The target is protein tramtrack, beta isoform (isoform X1), from Tetranychidae.

Target sequence: MSSAQAFCLRRNNHSSDMSEHFERMFKEESLVDVTLSCKDGSIRAHKMVLSACSSYFKNIFSKFINPYQYPVVIMKDVPFADLRAIVEFIYRGEVFVPQEQLASVLKSAESLKVKGLSDVNVNKSQLIPRQQQHISGEHSAGQLGANVPLQHISSGVHGQAEFAATQPHNFLLTKQG

Starting minibinder sequence: MSEEERRRFRALARLISASSPGRPAVIFINSSRLSREERRFWRRFRRYMRRRGFRITLYFLDD

The two are predicted to dock like this:
């Protein structure tokens, strides 16, 4: 028998393309199949993606027997801001977190057993100050940190976004791998 | 039933209806410190939804 009967068909950048597709489906809420609810908000997501990145969610959803029931997970002890950051990390592999929220996010990630964040000691290489994030060309480097009006209160989301962009103490949490 | 509890029930019913329009739901409640009063709240909510024609299965994850 000839040994030349098999061919390798290969897709370049397959892993990064798949991640991008899942993130798009999350943002568009396409094919979402679970609702995560905290006191102050809710997120719709994908059981498969959550389960791949969290043994907590994998355990919950693998016990789900009836395919016609829709799961809603009520999380009393996880602040919504933490859930948002954790879900973003799950889909993107990275998330920016204000310094004052960092301890809370890490505690919440531990309780949800999130891979890459649930270790007792987070590696220092996973914490990157926001001002050192200059090389990421895909994320638009046009963010301006100046010219935020001094009268910022809880008025406009745009004002808060500009104020947050001028805060050098935000940290990037990233998967190690 | 208090007005506060009725408001909470309506908010939860809207959440479930938006998530799973007209379909039965299973609710997983994650709290290691769930009191007897909180368990009663969820059982009353299940009854409230059942009277409205919606079947809900409850799982308390601290057991």
């Amino acid at each position: 028998m000839s040994s030349a009967q098999a061919f390798c068909l290969r897709r370049n950048n397959h892993s990064s393309d798949m991640s991008e597709h899942f993130e798009r489906m999350f943002k568009e809420e396409s094919l979402v199949d679970v609702t995560l609810s905290c006191k102050d908000g809710s997120i719709r997501a994908h059981k498969m993606v959550l389960s791949a990145c969290s043994s907590y969610f994998k355990n919950i959803f693998s016990k789900f027997i009836n395919p016609y029931q829709y799961p809603v997970v009520i999380m009393k002890d996880v602040p919504f801001a933490d859930l948002r950051a954790i879900v973003e990390f799950i889909y993107r592999g990275e998330v920016f977190v204000p310094q004052e929220q960092l301890a809370s996010v890490l505690k919440s990630a531990e309780s949800l057993k999130v891979k890459g964040l649930s270790d007792v000691n987070v590696n220092k290489s996973q914490l990157i100050p926001r001002q050192q994030q200059h090389i990421s060309g895909e994320h638009s480097a046009g963010q301006l940190g100046a010219n935020v009006p001094l009268q910022h209160i809880s008025s406009g989301v745009h004002g808060q976004a500009e104020f947050a962009a001028t805060q050098p103490h935000n940290f990037l949490l990233t998967k190690q791998g | 039933m208090s007005e506060e509890e009725r408001r909470r029930f309506r908010a939860l019913a809207r959440l479930i209806s938006a998530s799973s329009p007209g379909r039965p739901a299973v609710i997983f409640i994650n709290s290691s410190r769930l009191s007897r009063e909180e368990r009663r709240f969820w059982r009353r909510f299940r009854r409230y939804m059942r009277r409205r024609g919606f079947r809900i299965t409850l799982y308390f994850l601290d057991d």

All structures and binding outcomes described here were computed, and none was measured.

In the first round, the prediction for the binder edit I16E was greatly impaired binding. I16, in the first helix, had only grazed the target's V72, and with glutamate there the binder could not be placed reliably. A charge may have been costly beside a hydrophobic residue, or may have disturbed the binder's own packing. The starting design was kept.

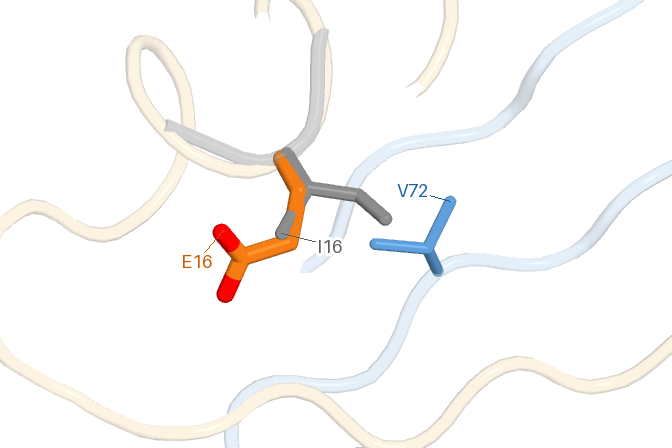
I16E laid onto the earlier pose near target V72, with the old side chain in gray, the new one in orange and the target residue in blue. In every panel, a dashed line is a polar contact in that particular model; the text counts only contacts that most of the models share.

The modelled effect of S19Y, also in the first helix, was reduced engagement of the target. Serine had made a hydrogen bond to target T35 and rested against target Y70. Tyrosine lay against both and reached target R44, but lost the hydrogen bond. The extra surface apparently did not make up for that polar contact, and serine stayed.

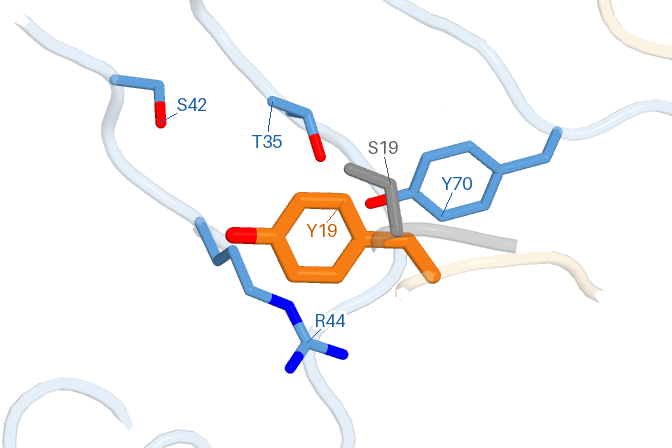
S19Y with target residues T35, S42, R44 and Y70.

When W42L was introduced into the second helix, predicted binding weakened sharply. Tryptophan had leaned on the target's I74, whereas the leucine variant had no dependable pose. Leucine is hydrophobic too, so the size and reach of the indole ring probably mattered, either for covering I74 or for bracing the binder's fold. The edit was dropped.

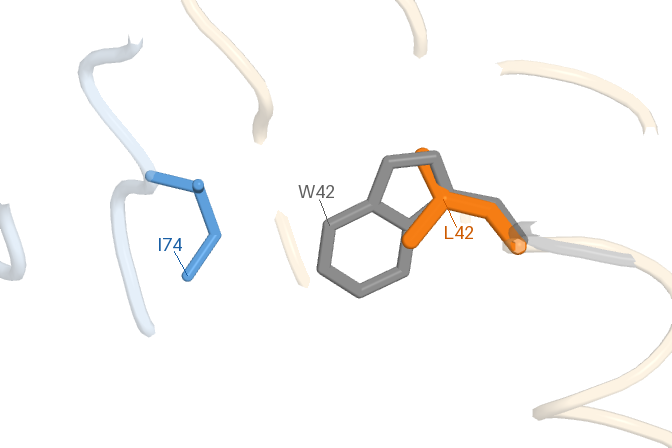
W42L laid onto the earlier pose, with target I74.

Computed against the starting design, S20A came out positive for binding. This loop position touched the target's Y70 both as serine and as alanine, so the contacts alone did not explain the gain. A methyl group may suit the aromatic ring better than a hydroxyl with no hydrogen-bond partner on the target. S20A was carried forward.

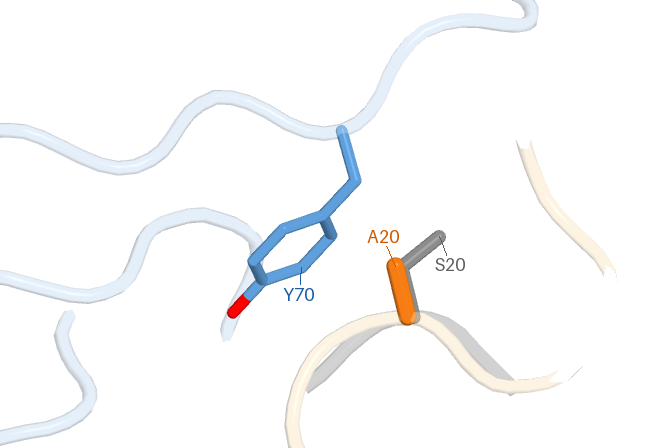
S20A with target Y70.

The next edit, A18E, roughly matched the best design so far in predicted binding. Alanine at this position in the first helix only brushed the target's R44, and glutamate did no more. Opposite charges near one another do not guarantee a salt bridge, and none appeared here. Alanine was retained.

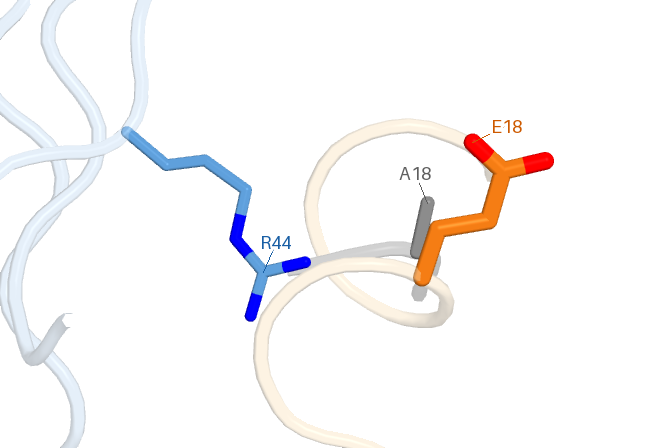
A18E with target R44.

Carrying V26L, the binder was predicted to interact more weakly than the best design so far. V26, in the first strand, had nestled among target F64, Q69 and P71. Leucine preserved the backbone hydrogen bonds to target Y70 and V72, but of the three packing partners it kept only Q69. The shorter, beta-branched valine, a natural strand former, seemed the better fit and was kept.

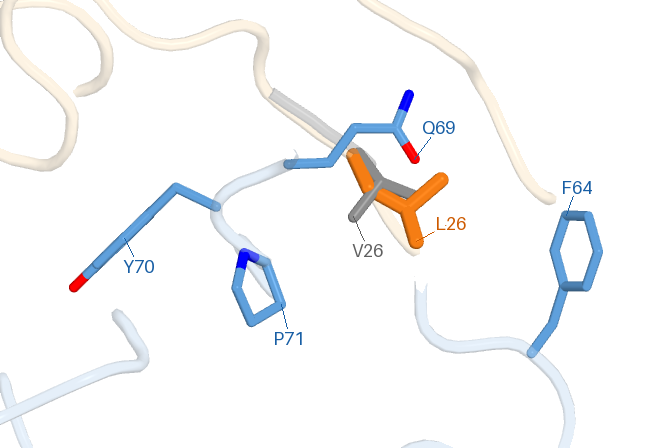
V26L with target residues F64, Q69, Y70 and P71.

For the loop edit R23G, the calculation returned impaired binding. Arginine had lain against the target's Y70, while glycine made no lasting contact with the target. Binder I16 gained packing against target V72, but this was perhaps outweighed by the lost contact and by the flexibility that glycine gives a loop. The edit was not adopted.

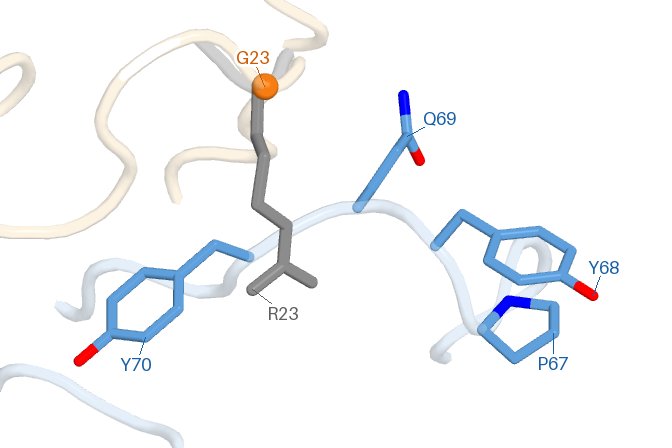
R23G with target residues P67, Y68, Q69 and Y70.

The effect of S19F was a large fall in predicted engagement. Like tyrosine, phenylalanine met target T35, R44 and Y70 without the hydrogen bond to T35. The first strand's contacts also changed: binder P24 lost its packing against target Q69, and binder V26 exchanged target F64 for I65. This suggested that the ring had also unsettled the neighboring interface. Serine again stayed.

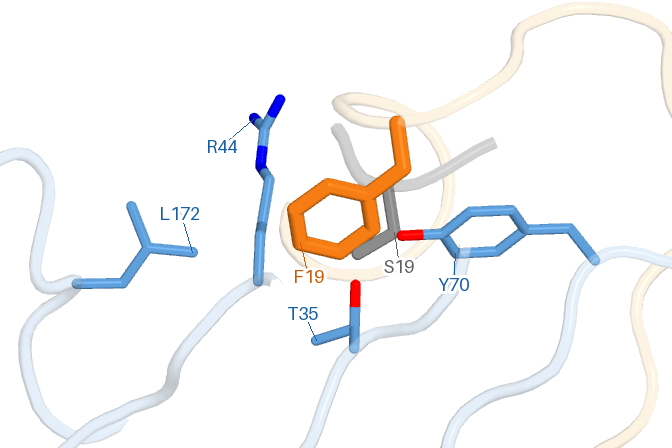
S19F with target residues T35, R44, Y70 and L172.

With D63N introduced at the binder's C-terminus, modelled binding stayed about the same. Aspartate had skimmed the target's Y56, and asparagine made similarly faint contact with target Y56 and D77. This loop residue was probably too peripheral for its charge to matter much, and the design was left unchanged.

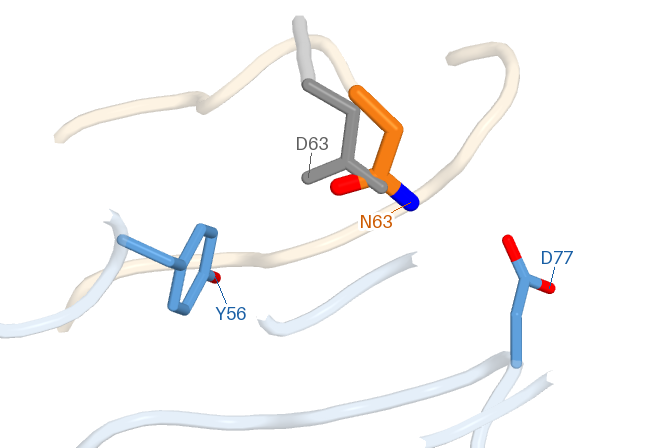
D63N with target residues Y56 and D77.

Set against the best design so far, P24N gave a favorable computed outcome. Proline, in the first strand, had packed against target Q69 and shared a backbone hydrogen bond with target Y70. Asparagine kept both and added a hydrogen bond to Q69, the likely source of the gain. Binder R23 lost its packing with target Y70, as did binder N30 with target M75. P24N was carried forward alongside S20A.

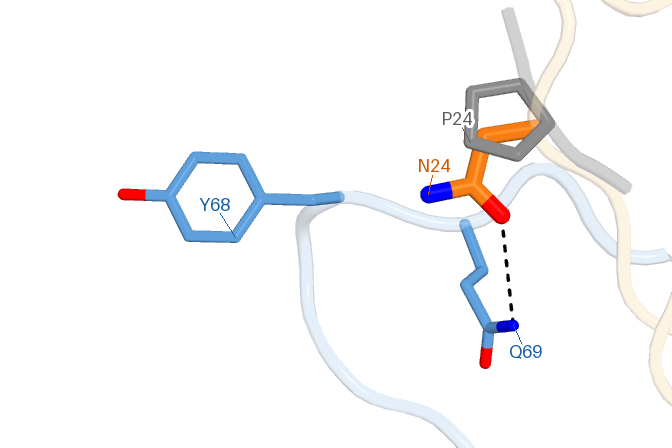
P24N with target residues Y68 and Q69.

In the following round, S19H underperformed the best design so far in predicted binding and was discarded. Histidine touched target R44 and Y70 and formed a hydrogen bond to R44, but gave up serine's bond to target T35. All three rings tried here had lost that bond, pointing to a need for a small polar side chain able to pair with T35.

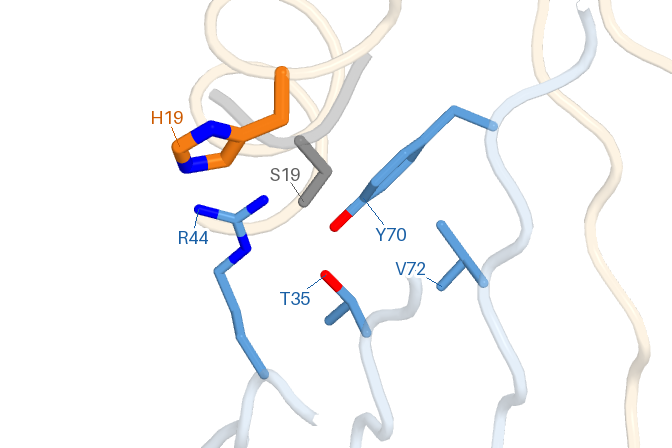
S19H with target residues T35, R44, Y70 and V72.

With I27L in its first strand, the binder formed a modelled interaction on a par with that of the best design so far. Isoleucine had rested on the target's I74, and leucine rested on its V72 instead. One hydrophobic contact seemed to stand in for the other, and isoleucine was kept.

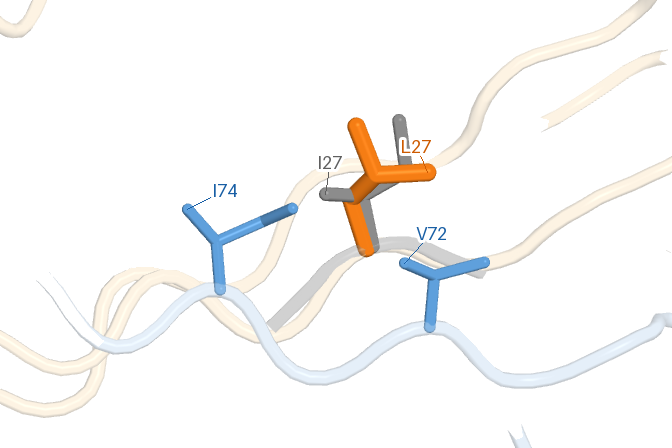
I27L with target residues V72 and I74.

The prediction for L34I was essentially unaltered binding. This loop leucine had lain against the target's K76, whereas isoleucine had no persistent partner on the target. The contact therefore appeared to contribute little, a reminder that touching the target does not make a residue essential. The edit was not taken up.

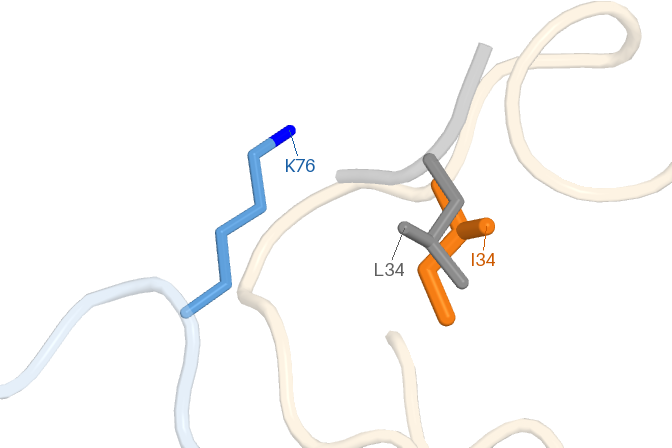
L34I with target K76.

F28N, in the first strand, greatly reduced computed engagement. Phenylalanine had filled a hydrophobic patch formed by target I60, F64, P71 and V73, and asparagine reached only V73. The backbone hydrogen bonds to target V72 and I74 survived, and binder N30 regained contact with target M75. Strand pairing apparently could not compensate for leaving the patch uncovered, so phenylalanine remained.

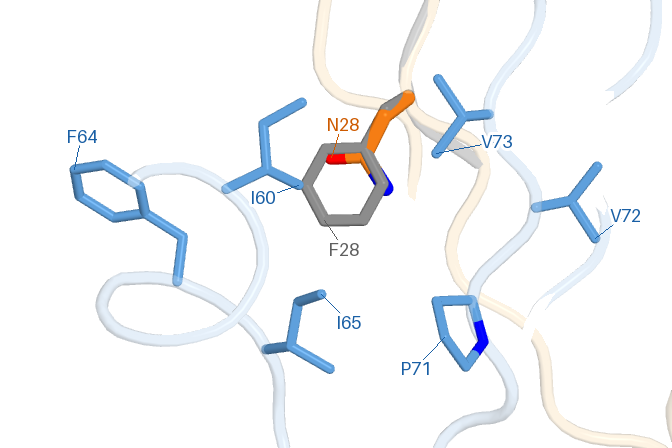
F28N with target residues I60, F64, I65, P71, V72 and V73.

When S31H was placed at the far end of that strand, predicted binding weakened. Histidine met the target's K76, as serine had. Elsewhere, binder N24 gained a hydrogen bond to the backbone of target Y68, and binder N30 touched target M75. These contacts did not account for the decline. The edit was set aside.

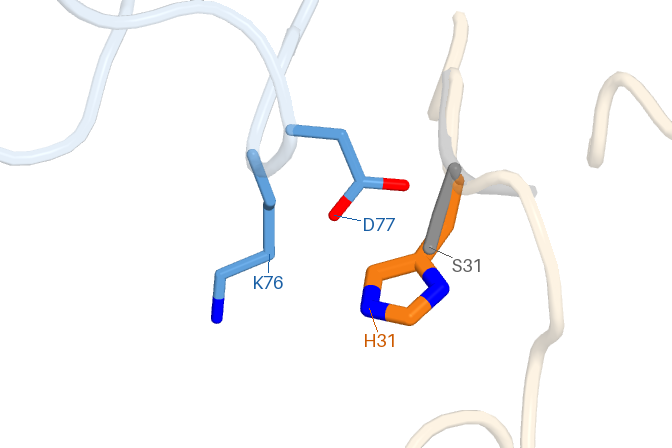
S31H with target residues K76 and D77.

Compared with the best design so far, N30V was computed to be positive for binding. Asparagine had both packed against and hydrogen-bonded to target Y56. Valine gave up that bond, packed against target Y56 and M75, and kept the backbone pairing with target I74 and K76. A nonpolar, strand-favoring side chain probably suited this hydrophobic site better than an amide. N30V joined the retained edits.

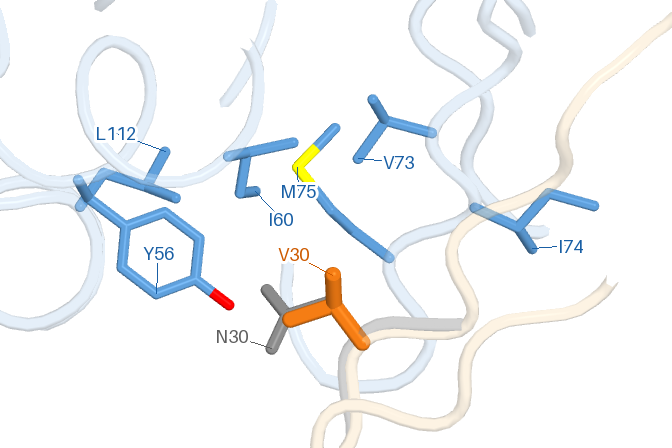
N30V with target residues Y56, I60, V73, I74, M75 and L112.

S31Y then fell short of the best design so far in predicted binding. Where serine had met target K76, tyrosine reached target Y56, S111 and L112 and hydrogen-bonded to the S111 backbone, while binder L34 lost touch with K76. As with histidine, new contacts brought no benefit, so a bulky ring here may carry a cost that contacts do not reveal. Serine was kept.

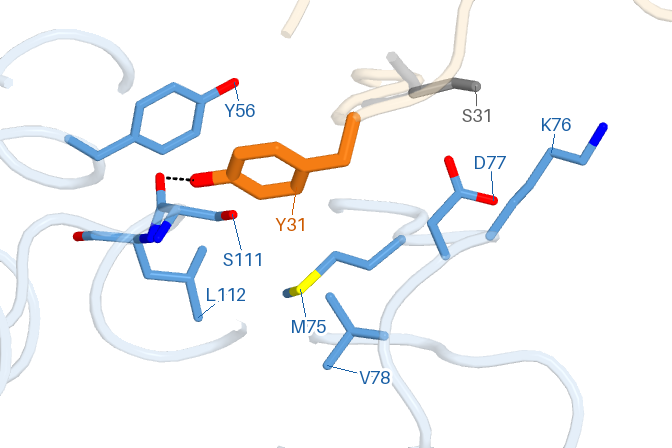
S31Y with target residues Y56, M75, K76, D77, V78, S111 and L112.

The best design overall combined S20A, P24N and N30V. It had a confidently modelled interface and was predicted to bind far better than the starting design.

Final sequence: MSEEERRRFRALARLISASAPGRNAVIFIVSSRLSREERRFWRRFRRYMRRRGFRITLYFLDD

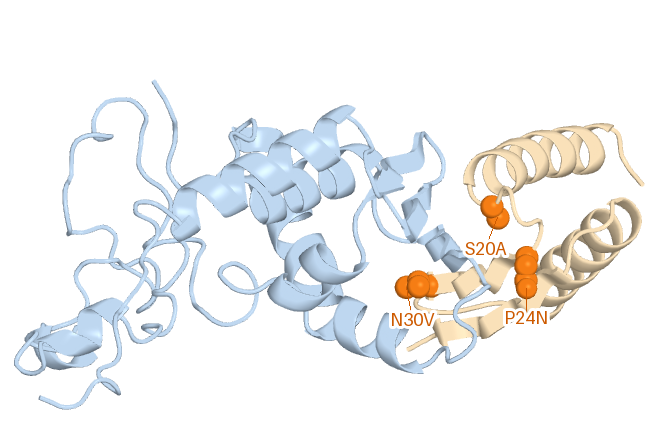
The whole final complex, with the target in pale blue, the binder in pale orange and the side chains changed by S20A, P24N and N30V as orange spheres.

For this target, the predictions favored a binder strand whose backbone, at positions 24, 26, 28 and 30, paired with target Y70, V72, I74 and K76. Along that strand they favored asparagine at 24 to hydrogen-bond with target Q69, a compact valine at 26 against target F64 and P71, a large hydrophobic ring at 28 over target I60, F64 and V73, and valine at 30 against target Y56 and M75. Around the strand, they preferred isoleucine at 16, serine at 19 for its bond to target T35, alanine at 20 beside target Y70, and tryptophan at 42 over target I74.

The conservative swaps at binder positions 27, 34 and 63, and glutamate at 18, made little predicted difference. The changes to avoid, by these predictions, were a negative charge at 16, rings at 19 or 31, glycine at 23, the longer leucine at 26, a small polar residue at 28 and a smaller side chain at 42. Side chains that fitted their site in size and polarity appeared to do better than those that simply reached more of the target.